The target was a phospholipase A2-like protein from Actinomycetes.

Target sequence: MVASLALLVGAGVGQAAINAPAVTDDYLFSKSLAQFASIRTQRPYSTQLDWSSDGCSWSPDNPFGFKFLPACHRHDFGYRNYKRQGRFNETTRLRIDNNFKSDMYHQCAGNWSCNRTADAYYQAVRQFGAS

Starting binder sequence: NEKKIKKLKKKIKKLIDEIIKILDEIEEILKKMPNPPKGYIIQVFILKIIMEMFKEDFEPNDENELKDLLQFLKNKKKILKKLKKALQ

Computed backbone of the complex, before any changes:
Amino acid sequence: MVASLALLVGAGVGQAAINAPAVTDDYLFSKSLAQFASIRTQRPYSTQLDWSSDGCSWSPDNPFGFKFLPACHRHDFGYRNYKRQGRFNETTRLRIDNNFKSDMYHQCAGNWSCNRTADAYYQAVRQFGAS
Amino acid sequence: NEKKIKKLKKKIKKLIDEIIKILDEIEEILKKMPNPPKGYIIQVFILKIIMEMFKEDFEPNDENELKDLLQFLKNKKKILKKLKKALQ
Repeated sequence: MVASLALLVGAGVGQAAINAPAVTDDYLFSKSLAQFASIRTQRPYSTQLDWSSDGCSWSPDNPFGFKFLPACHRHDFGYRNYKRQGRFNETTRLRIDNNFKSDMYHQCAGNWSCNRTADAYYQAVRQFGAS
Repeated sequence: NEKKIKKLKKKIKKLIDEIIKILDEIEEILKKMPNPPKGYIIQVFILKIIMEMFKEDFEPNDENELKDLLQFLKNKKKILKKLKKALQ
């Protein structure tokens, strides 16, 4: 078993098969937002993971939008990969949305106006994100 | 300094009320359209939540934060007035 896997990896032919749900959950819930942003620049496993994002293009212009961009990328990563994996439902959507809120609060560093803007983004994905 | 902060807060709260009124008017225009742009519906929804939260639980007391917020609200009012006119 181990020798067979080593030969496949050593062949260097294309991307190794991953456990896409496990890697998705690691990137979403175990990595810091900064770690996720760094990983995203490399777009690892791009044939197995969906890295596309609209960057919260639905949001109105506001002074905090640039701070939220990494959180928007991770939120899209969560939605799109859970949909691709057949794991997208109201329970998992809530978890992804709550992670989004936490990511945005982190980016705000305690700024009241930023936190209120993050709250509004959260309400928007709760209201419009399923449909 | 306290007087300046109080003056800034008063300007901000008045401007929030003006923006909410414009948002309500835009929302009414969108509701009457047969196929309203979904992006504008979502943006009005988000902005109304932000304005209502600023109105009800206004905590900022830092002069620089208040100045930044005032500038943001002034710009937003201008943009919303232009949007309202374009939708009519």

All structures and binding effects described here were predicted by computation, not measured in a laboratory.

## Mutant 1

Changing the binder's Ile50 to Glu, Phe58 to Met and Leu69 to His was expected to leave binding about as it was. Glu50 hydrogen-bonded to target Thr117 but lost Ala120. Met58 only grazed target Trp112, while His69 packed against it and hydrogen-bonded to Ser113. Gains and losses may have cancelled, and the starting design remained the incumbent, the best so far and the parent of the next mutant.

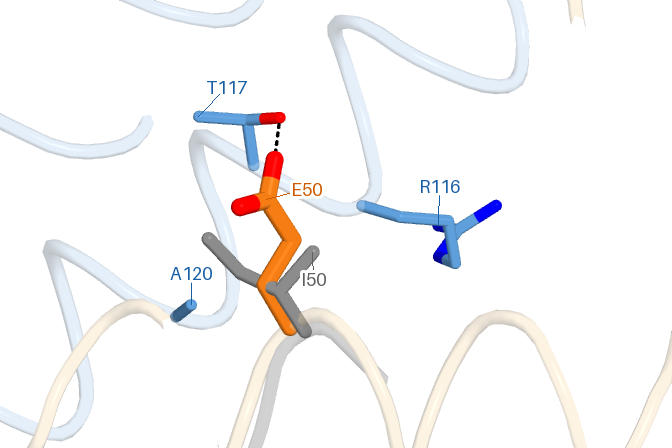
Ile50 to Glu, with the old side chain gray, the new one orange, and target Arg116, Thr117 and Ala120 blue. Dashes in these pictures mark polar contacts in a single prediction; the text counts only contacts that most of the models share.

## Mutant 2

Applied to the incumbent, Ile50 to Phe strongly disfavored predicted binding. Ile50, on binder helix 2, had rested against target Thr117 and Ala120, and the mutant could not be placed reliably. A rigid aromatic ring probably needed more room than this stretch of target helix allowed.

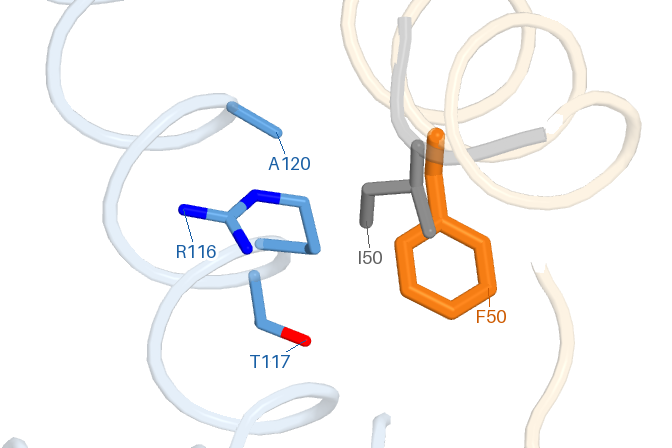
Ile50 to Phe beside target Arg116, Thr117 and Ala120.

## Mutant 3

Once Gln43 to Met, Phe45 to His and Phe54 to Tyr were introduced, binding was expected to fall far below the incumbent's. On the target, these positions had covered Ser59 and Pro60, the patch around Phe128, and the patch around Trp112, respectively. No dependable complex emerged, so contacts could not identify the cause.

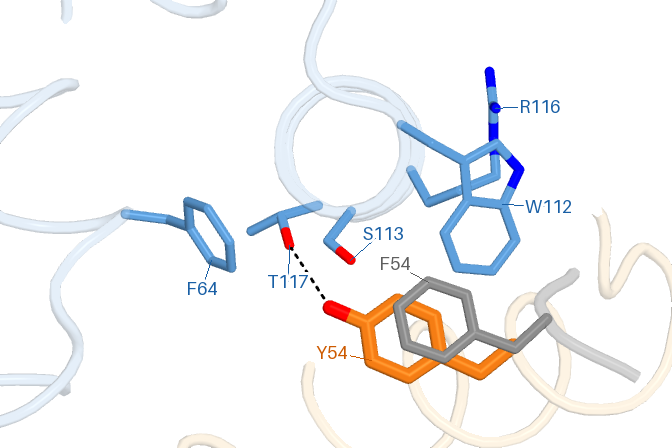
Phe54 to Tyr near target Trp112, Ser113 and Arg116.

## Mutant 4

With Gln43 to Lys, Glu59 to Leu and Lys76 to Glu, the binder was expected to bind about as tightly. Lys43 added contact with target Trp58, and Leu59 stayed on target Trp112. Glu76 gave up the lysine's hydrogen bond to the backbone of target Asp61, perhaps offsetting any gain. The incumbent stood.

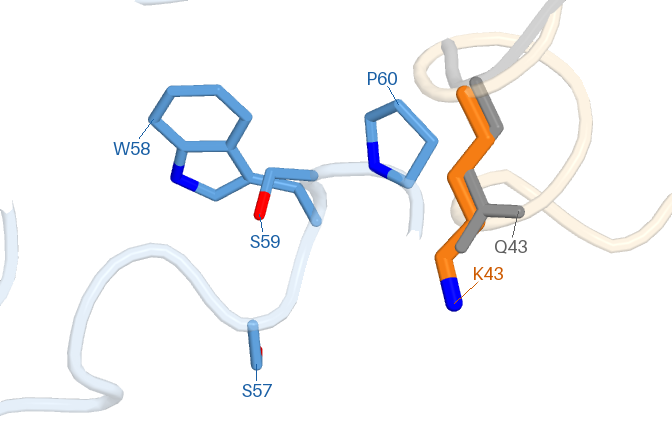
Gln43 to Lys beside target Trp58, Ser59 and Pro60.

## Mutant 5

In the presence of Ile42 to Phe, Phe45 to Val and Ile50 to Ser, modelled binding appeared greatly diminished. The original helix 2 residues had spanned target Trp58, Phe128 and Ala120. Enlarging one while shrinking the others may have spoiled the fit, although there was no trustworthy structure to inspect.

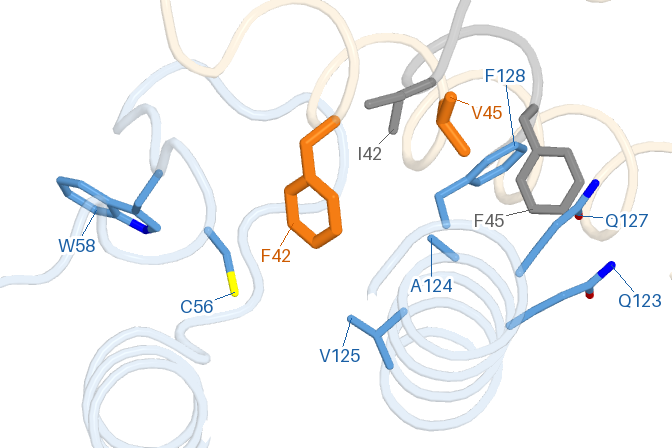
Phe45 to Val and Ile42 to Phe near target Trp58, Ala124 and Phe128.

## Mutant 6

Phe72 to Ile was predicted to be beneficial for binding. On binder helix 3, the phenylalanine had touched target Asn62 and Pro63, whereas isoleucine kept only Pro63. A compact branched side chain may have fitted better here, though the contacts alone did not explain the gain. This mutant became the incumbent.

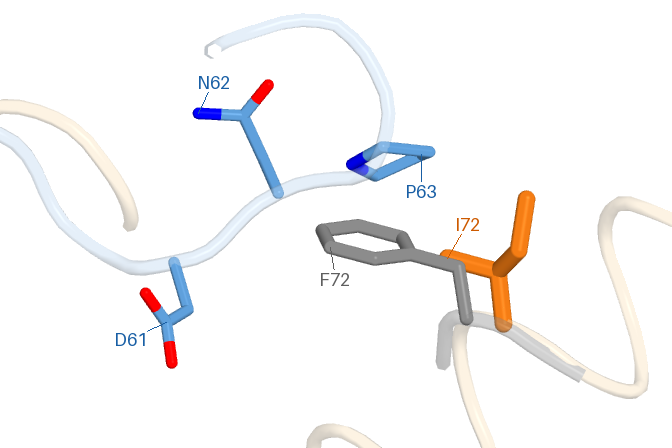
Phe72 to Ile beside target Asp61, Asn62 and Pro63.

## Mutant 7

Leu47 to Phe, Pro60 to Glu and Ile72 to Phe were together expected to weaken binding greatly. Phe47 met target Pro60 just as leucine had. Replacing the binder's own Pro60 removed a contact with target Trp112 and may have loosened the binder's loop. Phe72 also reversed the previous improvement.

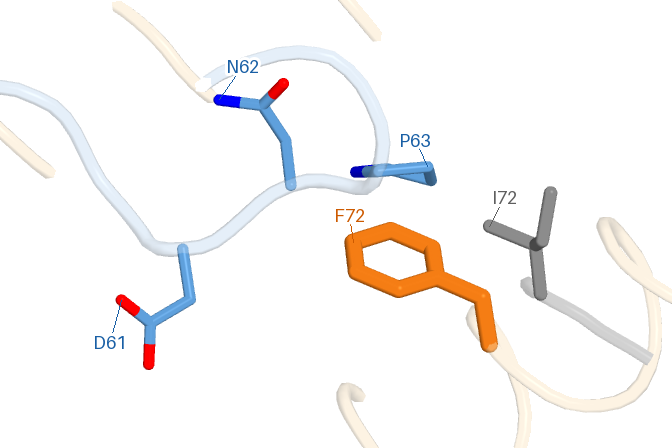
Ile72 to Phe beside target Asp61, Asn62 and Pro63.

## Mutant 8

Applied to the incumbent, Phe45 to Ile, Ile50 to Phe and Lys76 to Tyr heavily disfavored computed binding. The old side chains had engaged target Phe128, Thr117 and Asp61, among others, but the new complex was too uncertain to read. Phe50, already damaging on its own, may have been sufficient.

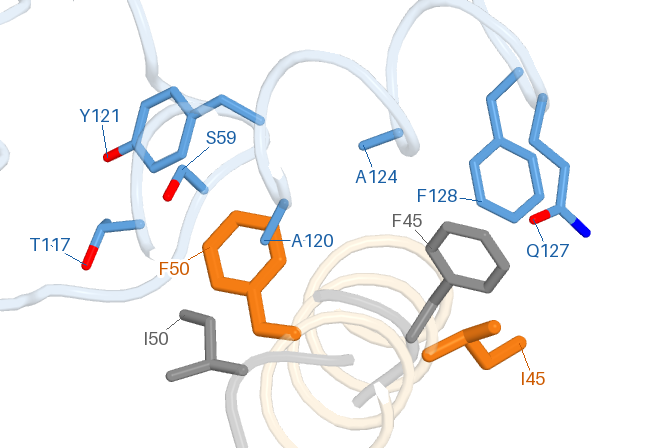
Ile50 to Phe and Phe45 to Ile near target Thr117, Ala120 and Phe128.

## Mutant 9

After Ile46 to Leu, Phe54 to Tyr and Glu59 to Phe, binding was expected to drop sharply relative to the incumbent. Leu46 kept target Trp58 but exchanged Ser59, Pro60 and Ala124 for Ala120 and Tyr121. Tyr54 lost target Ser113, while Phe59 stayed on Trp112. The altered branching at 46 or the added hydroxyl at 54 could have been responsible.

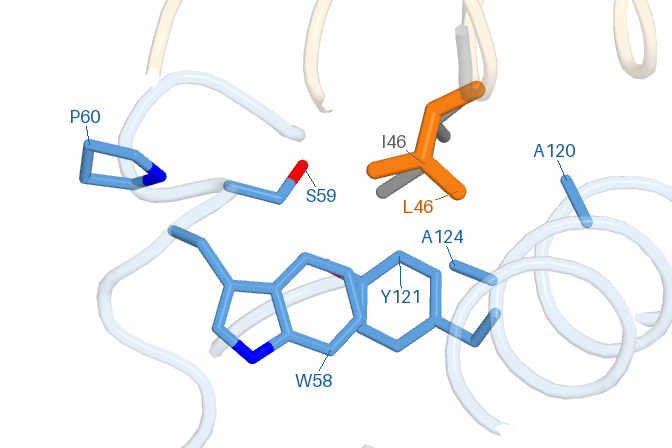
Ile46 to Leu among target Trp58, Pro60, Ala120 and Tyr121.

## Mutant 10

With Phe54 to Tyr, Asp57 to Ile and Glu59 to Asn, the binder was expected to bind far less tightly. Ile57 settled against target Trp112, but binder residues 54, 59 and 60 all lost that ring, and Tyr54 and Asn59 held no consistent target contact. The new hydrophobic contact apparently could not make up for uncovering so much of the tryptophan.

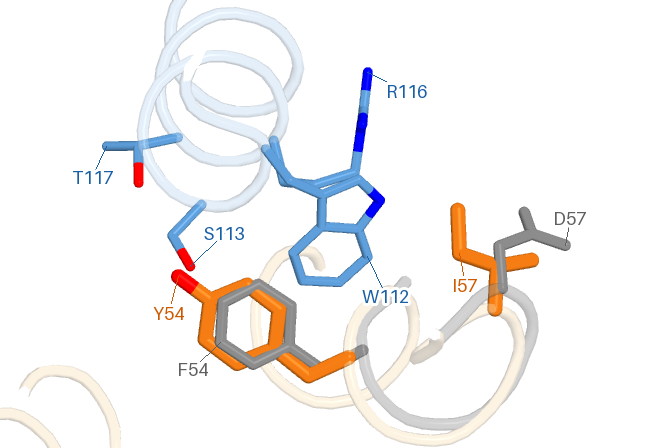
Phe54 to Tyr and Asp57 to Ile near target Trp112, Ser113 and Arg116.

## Mutant 11

In the presence of Phe45 to His, Phe54 to His and Asp57 to Lys, predicted binding appeared diminished. His54 hydrogen-bonded to target Ser113, and Lys57 formed a salt bridge with target Asp119, though close to the like charge of Arg116. His45 kept target Phe128 but lost Gln123, Ala124 and Gln127. Lost packing and charge repulsion plausibly outweighed the new polar bonds.

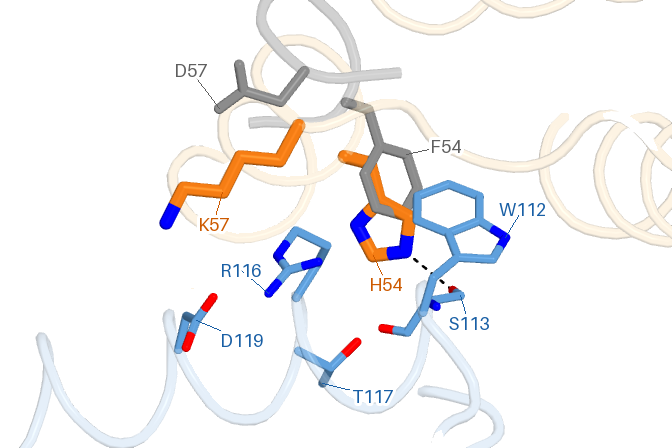
Phe54 to His and Asp57 to Lys near target Ser113, Arg116 and Asp119.

## Mutant 12

Ile42 to Val, Leu47 to Phe and Phe54 to Val were predicted to be highly detrimental to binding. Ile42 had lain against target Trp58 and Phe128, Leu47 against target Pro60, and Phe54 against the Trp112 patch. The short valines may have failed to reach those rings, but no reliable arrangement was found.

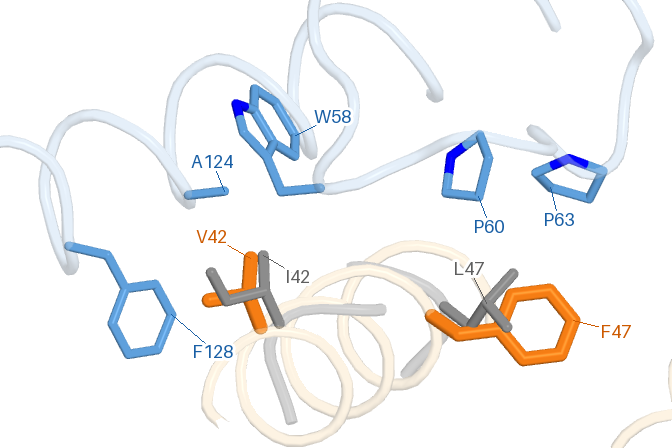
Ile42 to Val and Leu47 to Phe near target Trp58, Pro60 and Phe128.

## Mutant 13

Gln43 to Lys, Met53 to Leu and Phe58 to Gly were together expected to improve binding. Lys43 again reached target Trp58, and Leu53 added target Ala120 while keeping Arg116 and Asp119. Gly58 traded ring packing on target Trp112 for a backbone hydrogen bond, perhaps helped by glycine's flexibility, and binder Glu65 bonded to that tryptophan's backbone.

Binder Ile42 and Phe45 lost some packing, and no single mutation could be credited. All three entered the incumbent.

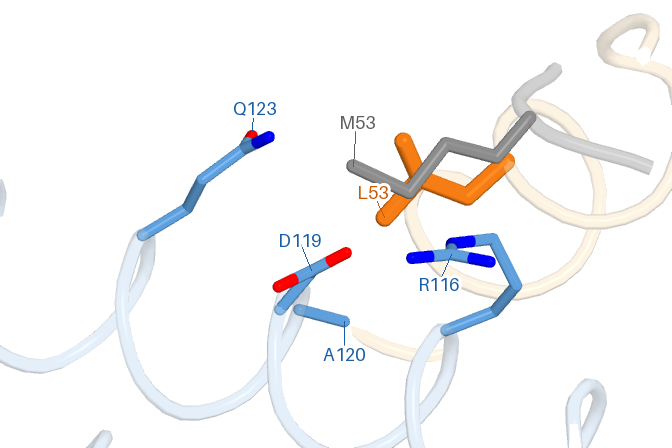
Met53 to Leu beside target Arg116, Asp119 and Ala120.

## Mutant 14

Applied to the incumbent, Ile46 to Val, Ile50 to Gln and Glu59 to Leu favored predicted binding. Val46 retained target Trp58 and Pro60 while trading Ala124 for Ala120 and Tyr121. Gln50 left target Ala120 but both packed against Thr117 and hydrogen-bonded to it, an amide being a natural partner for a hydroxyl.

Leu59 remained on target Trp112, and binder Lys43 gained a hydrogen bond to the backbone of target Ser59. The mutations were carried forward together, their separate contributions unknown.

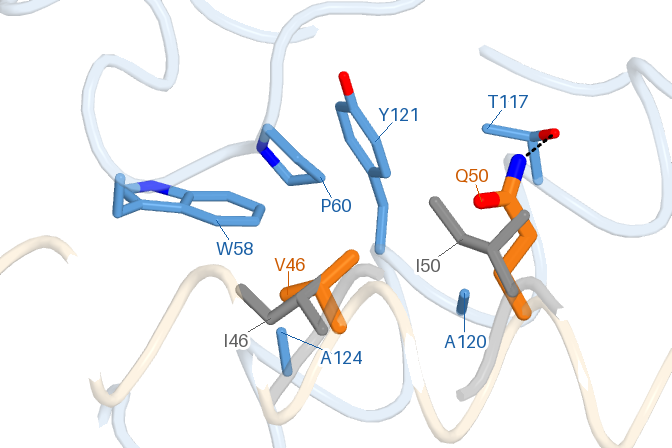
Ile46 to Val and Ile50 to Gln near target Trp58, Pro60, Thr117 and Tyr121.

## Mutant 15

Once Gly39 to Tyr, Ile49 to Thr and Lys76 to Glu were made, binding was expected to rise above the incumbent's. Tyr39 packed against target Trp58, which glycine had scarcely reached, and the smaller Thr49 preserved contact with target Ala120 and Gln123. At 76, a hydrogen bond to target Asn62 replaced the one to Asp61.

Binder Lys38 also bonded to target Ser131, and binder Ile79 met target Asp61. The broader interface may explain the gain, and this mutant became the incumbent.

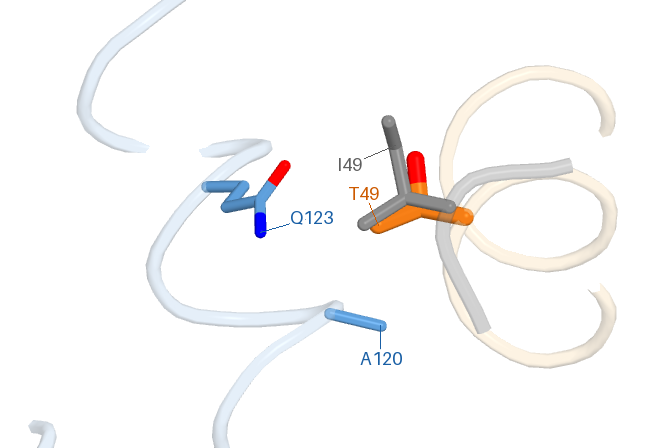
Ile49 to Thr beside target Ala120 and Gln123.

## Mutant 16

With Leu47 to Val, Leu53 to Glu and Leu69 to Phe, the binder was expected to bind much less tightly. Val47 nearly lost target Pro60, while Glu53 left target Ala120 and brought negative charge close to Asp119. Phe69 gained packing on target Trp112 and Ser113, seemingly too little to compensate.

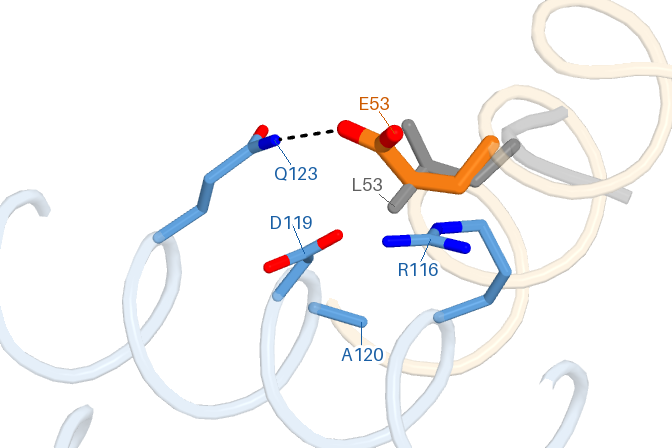
Leu53 to Glu beside target Arg116, Asp119 and Ala120.

## Mutant 17

In the presence of Phe45 to Thr, Thr49 to Leu and Leu59 to Phe, computed binding appeared severely reduced. Thr45 touched only target Phe128, Leu49 lost target Ala120, and Phe59 merely maintained contact with target Trp112. Binder Glu76 also lost its bond to target Asn62. Thinner coverage of the target helix was a likely cost.

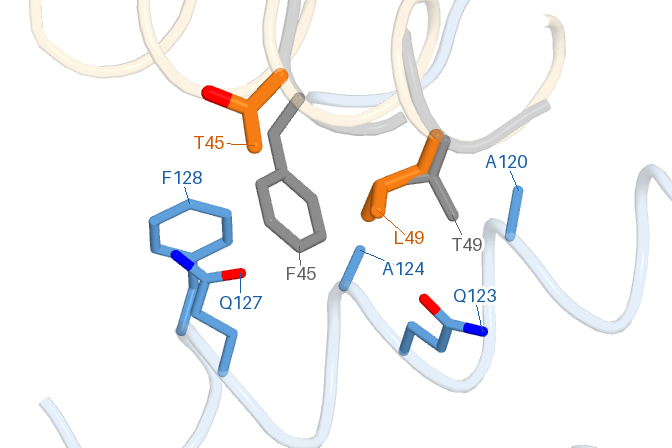
Phe45 to Thr and Thr49 to Leu near target Ala120, Gln123 and Phe128.

## Mutant 18

Thr49 to Glu, Phe54 to Tyr and Glu76 to Arg were predicted to be very harmful to binding. Glu49 and Tyr54 kept their predecessors' partners, and Arg76 exchanged the hydrogen bond to target Asn62 for a salt bridge with Asp61. Binder Gln50 lost its packing on target Thr117. These modest shifts did not explain so large a loss.

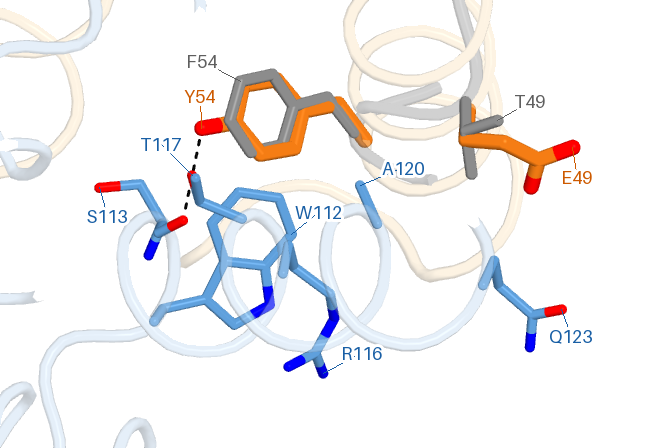
Phe54 to Tyr and Thr49 to Glu near target Trp112, Arg116, Ala120 and Gln123.

## Mutant 19

Ile42 to Met, Phe45 to Met and Ile72 to Phe were expected to weaken binding drastically. Met42 kept target Trp58 and Phe128, but Met45 held only Phe128, suggesting that a flexible chain could not replace the ring. Phe72 traded target Phe64 for Asn62, and binder Lys38, Tyr39 and Glu76 all lost contacts.

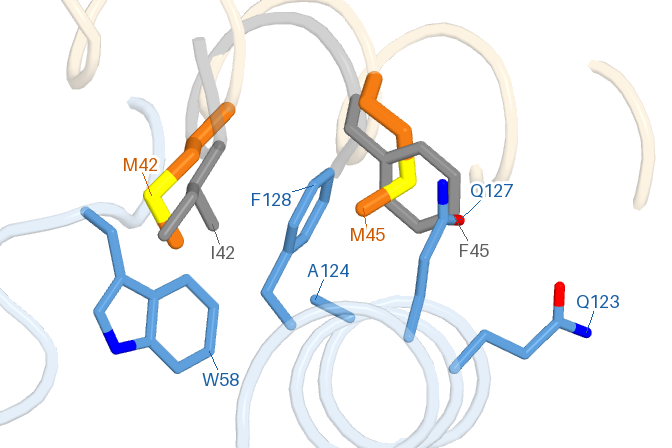
Phe45 to Met and Ile42 to Met near target Trp58, Ala124 and Phe128.

## What the predictions favored

The best design was mutant 15, predicted to bind far better than the start and with a confidently modelled interface. It carried Gly39 to Tyr, Gln43 to Lys, Ile46 to Val, Ile49 to Thr, Ile50 to Gln, Met53 to Leu, Phe58 to Gly, Glu59 to Leu, Phe72 to Ile and Lys76 to Glu.

Final binder sequence: NEKKIKKLKKKIKKLIDEIIKILDEIEEILKKMPNPPKYYIIKVFVLKTQMELFKEDGLPNDENELKDLLQILKNEKKILKKLKKALQ

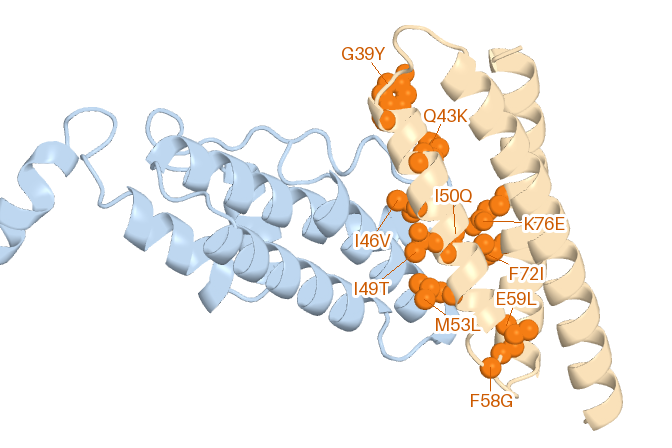
The final complex, with the target pale blue, the binder pale orange and side chains that differ from the start as orange spheres.

Binder helix 2 carried most of the interface, and the predictions favored keeping Phe45 on the target helix from Gln123 to Phe128, and Phe54 against target Trp112, Ser113 and Arg116. Every mutant that replaced either fared worse, even with tyrosine at 54, although other mutations were always present.

Between these anchors, the favored combinations used moderate sizes: Val46 and Leu47 at target Pro60, Thr49 and uncharged Leu53 at target Ala120, and Gln50 as a hydrogen-bond partner for target Thr117. They also covered the target's tryptophans, Trp58 with binder Tyr39, Ile42 and Lys43, and Trp112 with the binder loop containing Gly58, Leu59 and Pro60. On helix 3, branched Ile72 suited target Pro63, the only gain traced to a single mutation, and polar Glu76 met target Asn62.

The predictions argued most directly against phenylalanine at 50 or 72, and more tentatively against negative charge at 53 or losing the proline at 60. New salt bridges did not rescue mutants that also gave up packing.